The target is the phosphopantetheine attachment site from Eubacteriales.

Target sequence: MEIKQVILKILSSNTEIGEKIHNIKEDESLLDYGMDSLQMMRTVVEIEKALDFKFCDEDLLTANFTSIGSILASVKSVLSDTENN

Starting nanobody, numbered sequentially along the chain: QVQLVESGGGVVQAGGSLRLSCAASGSTSGIEIMAWYRQAPGNVRRLVAAITKSKRLTNYEDSVRGRFTISRDNAENTVSLQMNSLKPEDTAIYYCNVELWNRPTGRFTSSWGQGTQVTVSS

Backbone model:
């Protein structure tokens, strides 16, 4: 399963966005669609569990989890570093 | 079945400090996020601060940033809120909250304490 599809499933199930997630562009703010800070924190936790990794401390900024694109970039950054080790 | 017990509330002068504590007991293994909310008279309950199990992600309401500090003790299943430079506007009932990950459903569920009153007088 593609990383993007995992993230979309998590966002759909754990936020008020729901199925609207499929109509949101990667660069759009999820805050504009009703995501709040607790839902963002839940999303971080669920991504770490689903992909069995931990985000780097530098990637754990709230701004990095406000769009589909920024979430994808943060996940890919961790997976790239893991492969190099 | 998680039980939450808050303590540390009370009456304090503006500019003062209080430390709230909340102990979780029961089926605590699923707790991922611990948080403090508050509800002022006539208002809805709003998030004050939250912290993840790893302690690497914290979030604060803008009005308390720099004055309040959330911390947790995972061995004791306790979350604390250090409240400094208190203002009359911080007067509210403060509620402990935990977010539990339910593996069978793949969803979070919430548990709440009964609340502790904080009153900040001029």
């Amino acid at each position: 399963m593609e990383i993007k599809q995992v993230i979309l499933k998590i966002l759909s199930s754990n936020t008020e966005i729901g199925e609207k997630i499929h109509n949101i562009k990667e660069d759009e703010s999820l805050l504009d669609y009703g995501m709040d800070s607790l839902q963002m924190m839940r999303t971080v936790v669920e991504i770490e569990k689903a992909l069995d990794f931990k985000f780097c401390d530098e990637d754990l900024l709230t701004a990095n989890f406000t769009s589909i694109g920024s979430i994808l970039a943060s996940v890919k950054s961790v997976l790239s570093d893991t492969e190099n080790n | 079945q998680v039980q939450l017990v808050e303590s540390g509330g009370g009456v304090v002068q503006a500019g003062g400090s209080l430390r709230l504590s909340c102990a979780a007991s029961g089926s605590t293994s699923g707790i991922e996020i611990m948080a403090w909310y508050r509800q002022a008279p006539g208002n809805v309950r709003r998030l004050v601060a939250a912290i993840t199990k790893s302690k690497r992600l914290t979030n604060y309401e803008d009005s308390v940033r720099g004055r309040f500090t959330i911390s947790r003790d995972n061995a004791e299943n306790t979350v604390s809120l250090q409240m400094n430079s208190l203002k009359p506007e911080d007067t509210a009932i403060y509620y402990c909250n935990v977010e539990l990950w339910n593996r069978p459903t793949g969803r979070f569920t919430s548990s709440w304490g009964q609340g502790t009153q904080v009153t900040v007088s001029s």

All structures and binding outcomes here are computed predictions, not measurements.

Round 1. Does the E32→W variant bind less well than the starting design, our baseline?

Prediction: Yes, far less well. In CDR1, E32 lies against the target's V45 and forms a salt bridge with its K49. Tryptophan removes the charge and adds bulk, either of which could hurt, but the variant has no reliable pose to inspect. E32 stays.

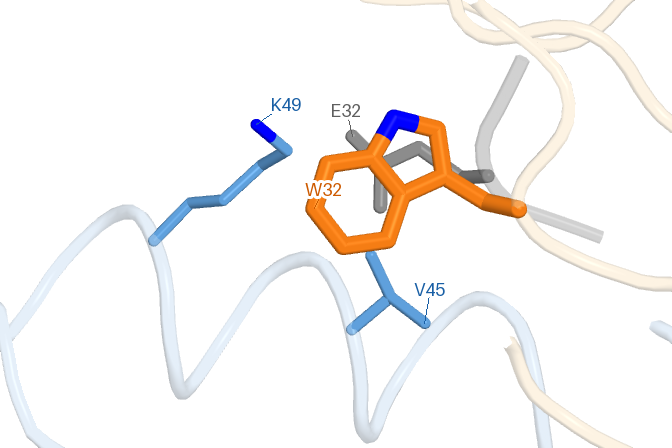
E32→W near target V45 and K49, with the old side chain gray, the new one orange and target residues blue. These views use one predicted model apiece and draw its polar contacts as dashes; only those that persist from model to model count as bonds in the text.

Round 2. Is R107→G worth making?

Prediction: Not for binding; no change is expected. R107, in CDR3, hydrogen-bonds to the backbone of target S13, whereas glycine makes no lasting contact. That bond seems dispensable, and the baseline stands.

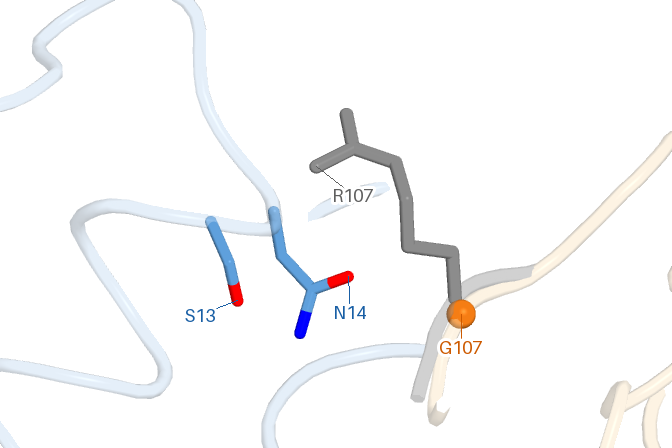
R107→G near target S13 and N14.

Round 3. What is the call on I33→Q with R107→K: keep, cut or indifferent?

Prediction: Cut; binding worsens greatly, and the placement becomes uncertain. I33, in CDR1, nestles among target L38, M41, R42 and V45, a largely greasy patch ill suited to a polar amide. Since position 107 tolerates glycine, I33→Q is the likelier cause, though it is not tested alone.

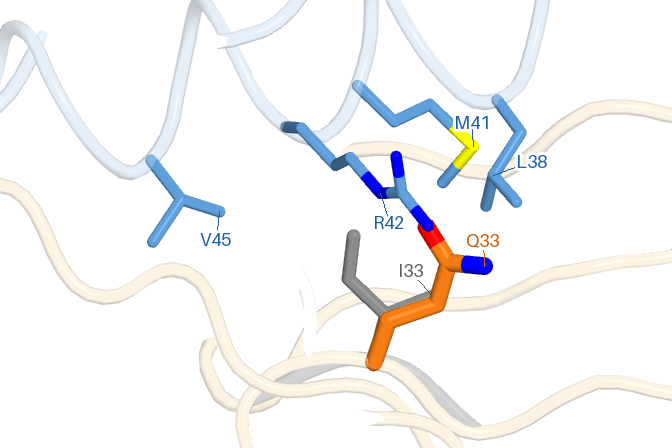
I33→Q laid onto the earlier design's pose, with target L38, M41, R42 and V45.

Round 4. Is W101→F expected to enhance or reduce affinity?

Prediction: Neither. Both rings at this CDR3 position rest against target E46 and K49, so the smaller one apparently covers what matters. The baseline keeps W101.

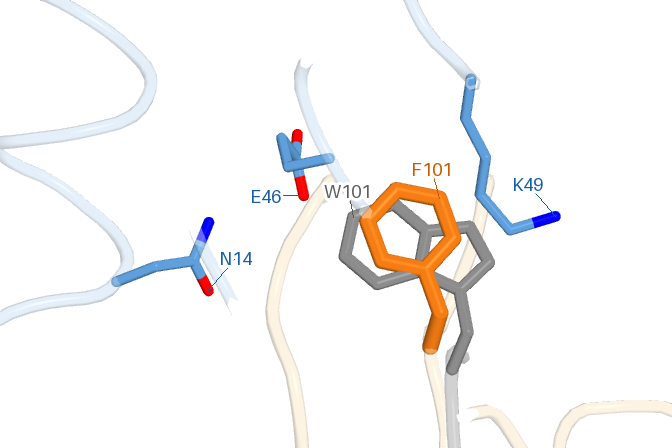
W101→F near target N14, E46 and K49.

Round 5. If only mutations that improve binding make the budget, does E99→Q qualify?

Prediction: It qualifies; binding goes up. In CDR3, E99 touches target L38 and forms a salt bridge with R42. Glutamine keeps the L38 contact and hydrogen-bonds to R42 instead. A neutral amide may be easier to bury beside leucine than a charge. Q99 joins the baseline.

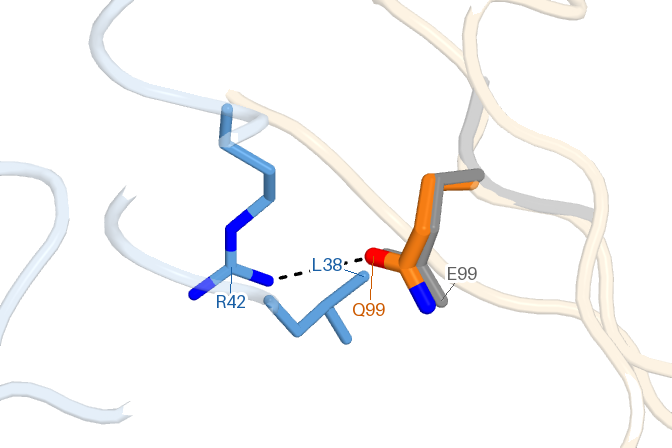
E99→Q near target L38 and R42.

Round 6. Does a variant with A50→R and G106→I bind less well than the baseline?

Prediction: Yes, by a wide margin, and no dependable pose emerges. Little A50, in CDR2, sits against target M41, where a long, charged arginine may not fit. G106, in CDR3, only grazes target E46, but isoleucine could restrict the loop's shape. Either could be responsible, and both are dropped.

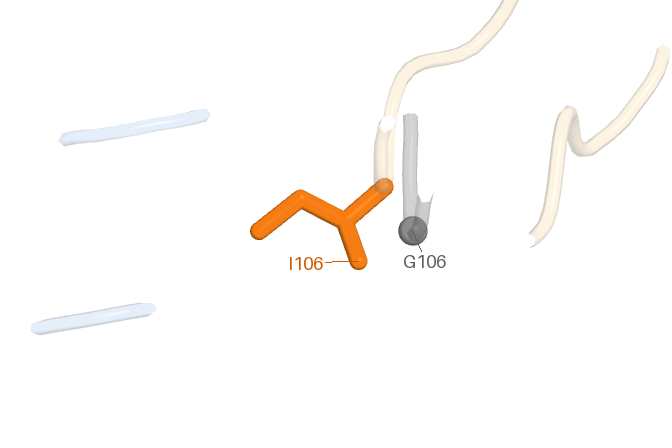
G106→I laid onto the earlier design's pose, with no target residue close enough to draw.

Round 7. Would F108→Y be worthwhile?

Prediction: Not for binding, which should stay about level. F108, in CDR3, leans on target R42 and V45. Tyrosine keeps R42, reaches N14 and E46, and hydrogen-bonds to E46, but loses V45. Elsewhere, binder T52 picks up V45, while E32 and W101 stop packing against target K49. Gains and losses may cancel, and F108 stays.

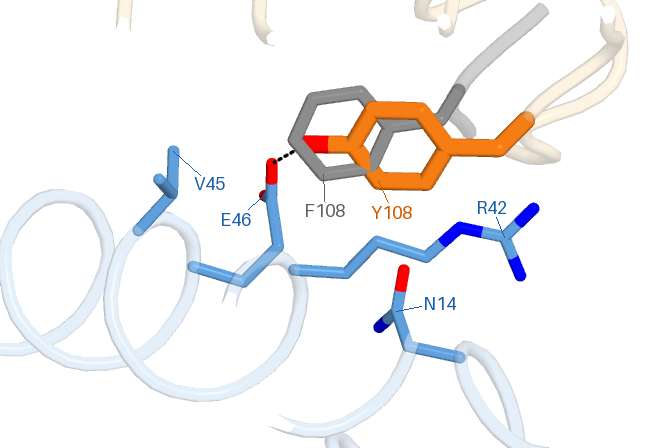
F108→Y near target N14, R42, V45 and E46.

Round 8. Keep, cut or indifferent: I51→L together with Q99→D?

Prediction: Cut; binding worsens. Either side chain at CDR2 position 51 merely brushes target M41. Aspartate at 99 restores a salt bridge with target R42 but, being shorter, loses L38. That loss and the returning charge are plausible causes, although I51→L may contribute.

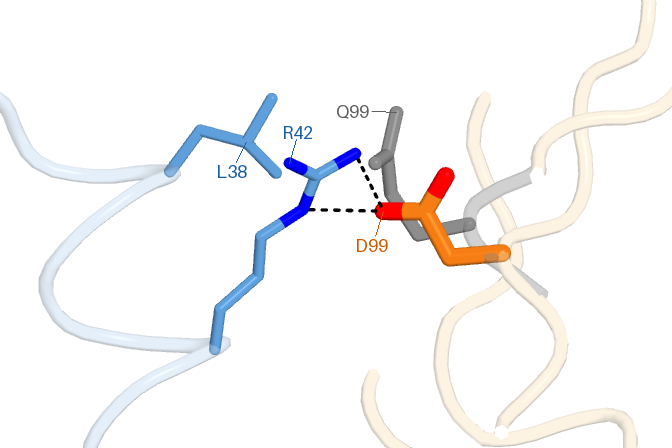
Q99→D near target L38 and R42.

Round 9. Should F108→R raise or lower affinity?

Prediction: It is expected to lower it sharply. The ring that covers target R42 and V45 gives way to a positive charge, which R42 would probably repel. With no trustworthy pose, that remains an inference. The mutation is discarded.

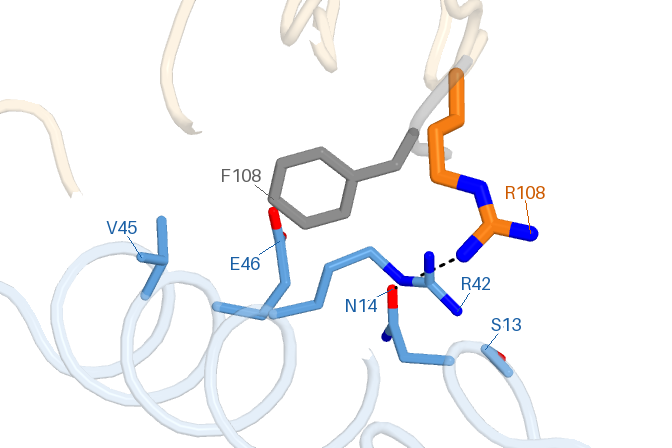
F108→R near target S13, N14, R42, V45 and E46.

Round 10. On a budget reserved for better binders, does L57→M earn a place?

Prediction: It doesn't; binding is flat. At this CDR2 position, leucine and methionine both contact target M41 and V44. One medium-sized hydrophobic chain seems as good as the other, and L57 stays.

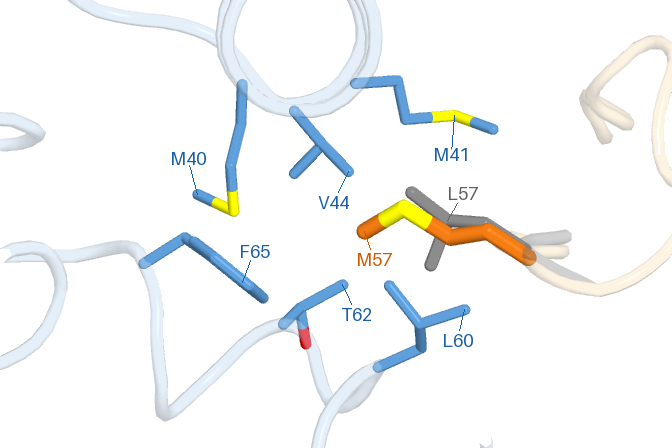
L57→M near target M40, M41, V44, L60, T62 and F65.

Round 11. Does the T58→M variant bind less well than the baseline?

Prediction: No, just as well. T58, in CDR2, hardly reaches target M41, and the longer methionine does no more. The extra length apparently goes unused, so the baseline is unchanged.

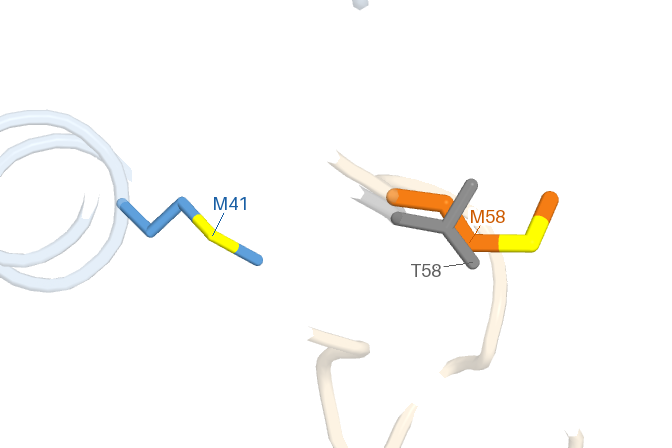
T58→M near target M41.

Round 12. Is F108→W worth it?

Prediction: Probably, yes; a gain in binding is predicted. Tryptophan retains phenylalanine's contacts with target R42 and V45, extends over E46, and adds hydrogen bonds to N14 and E46. Unlike tyrosine, it gains polar partners without giving up V45, which may explain the difference. W108 enters the baseline.

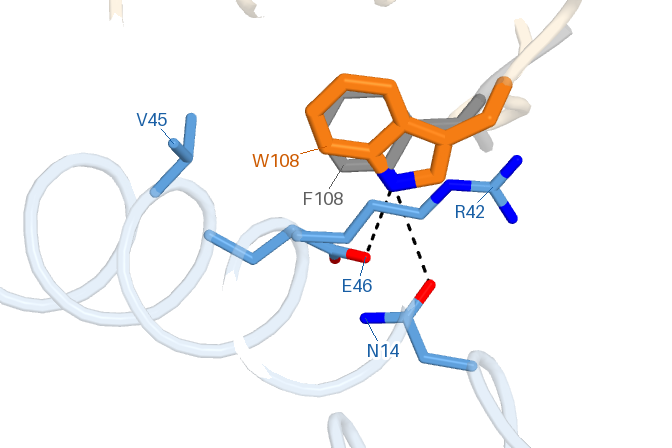
F108→W near target N14, R42, V45 and E46.

Round 13. What is the call on R103→K: keep, cut or indifferent?

Prediction: Indifferent; binding is flat. Neither side chain at this CDR3 position holds a persistent contact with the target, and the charge is the same. R103 stays.

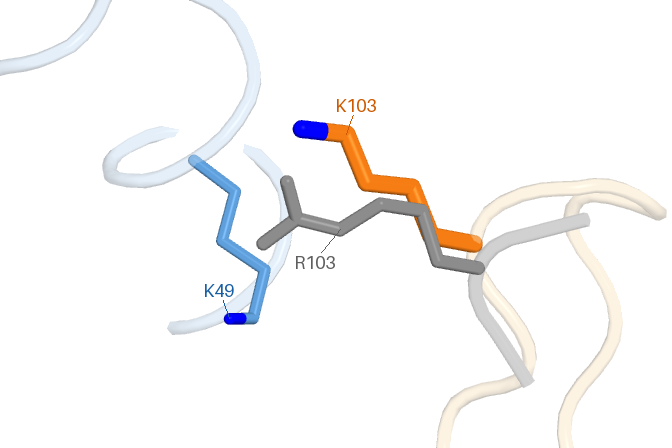
R103→K near target K49.

Round 14. Are Q99→V and W108→H together expected to enhance or reduce affinity?

Prediction: They are expected to reduce it greatly, leaving the pose uncertain. Valine cannot make Q99's hydrogen bond to target R42, and histidine offers less surface than W108 spreads over R42, V45 and E46. Their effects cannot be separated, and neither is kept.

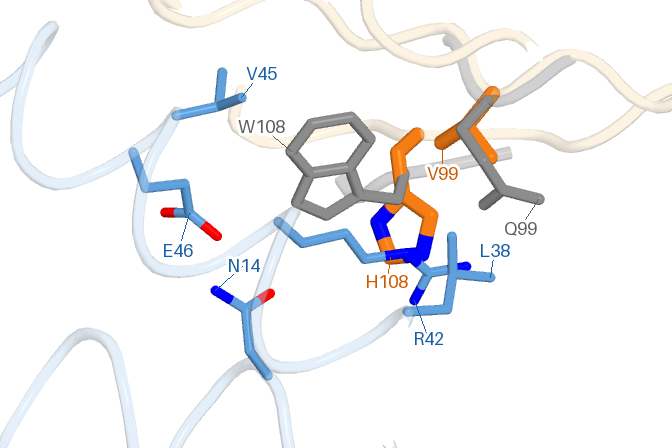
W108→H and Q99→V laid onto the earlier design's pose, with target N14, L38, R42, V45 and E46.

Round 15. With funds only for improved binding, does I33→T plus Q99→P qualify?

Prediction: It doesn't; binding goes far down, and no convincing pose is found. Threonine is smaller and more polar than I33, which here contacts target L38, M41 and R42. Proline removes Q99's hydrogen bond to R42 and may distort the backbone. Either could account for the drop, and the baseline stands.

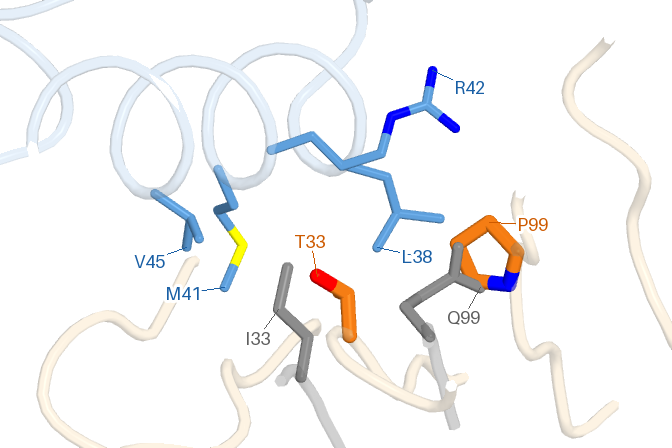
I33→T and Q99→P near target L38, M41, R42 and V45.

Round 16. Does a variant with L57→F and R103→D bind less well than the baseline?

Prediction: No, it binds better. In this baseline, L57 touches target M41, V44, L60 and L61. Phenylalanine keeps them all and adds T62, while binder N59 gains contact with M41. Position 103 still has no stable partner. Fuller coverage of the hydrophobic patch is a plausible reason, but the charge reversal could act at a distance, and neither mutation is tested alone. Both are carried forward.

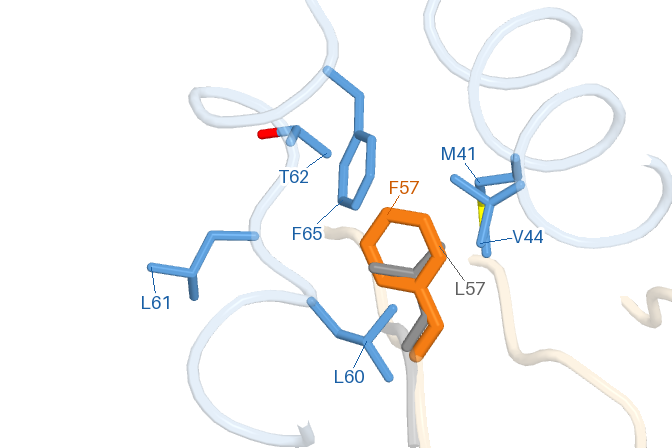
L57→F near target M41, V44, L60, L61, T62 and F65.

The best design carries L57→F, E99→Q, R103→D and F108→W. It is predicted to bind far better than the start, with a confidently modelled interface.

Final sequence: QVQLVESGGGVVQAGGSLRLSCAASGSTSGIEIMAWYRQAPGNVRRLVAAITKSKRFTNYEDSVRGRFTISRDNAENTVSLQMNSLKPEDTAIYYCNVQLWNDPTGRWTSSWGQGTQVTVSS

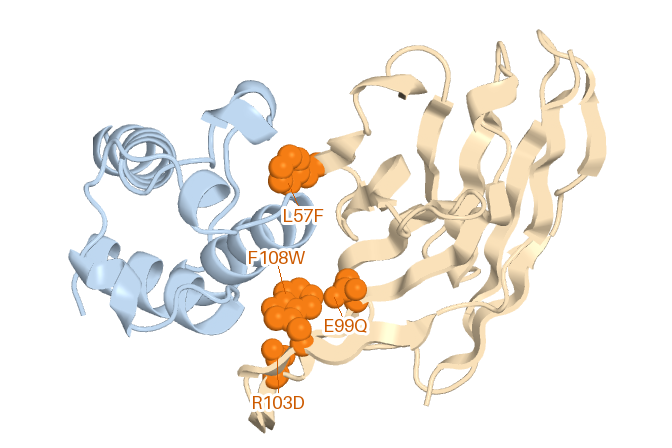
The final complex, with the target pale blue, the binder pale orange and the side chains that differ from the start as orange spheres.

For this target, the predictions favor hydrophobic cover along the helix bearing L38, M41, V44 and V45. The binder supplies it with I33, a small A50 and a hydrophobic residue at 57, where phenylalanine, adopted together with D103, spans target L60, L61 and T62 as well. Near target R42, they favor neutral side chains that both pack and hydrogen-bond: glutamine at 99 and tryptophan at 108, whose bond to target N14 persists in the final model.

Around this core, binder E32 pairs with target K49, and either tryptophan or phenylalanine at 101 covers E46 and K49. Binder R56 forms salt bridges with target E48 and D57, and N59 hydrogen-bonds to S37, though neither is varied here. Single substitutions at binder positions 58, 103 and 107 make little predicted difference.

The predictions argue against tryptophan at 32 and arginine at 108. Less firmly, because the evidence comes from paired mutations, they discourage polar residues at 33, arginine at 50, isoleucine at 106, histidine at 108, and aspartate, valine or proline at 99.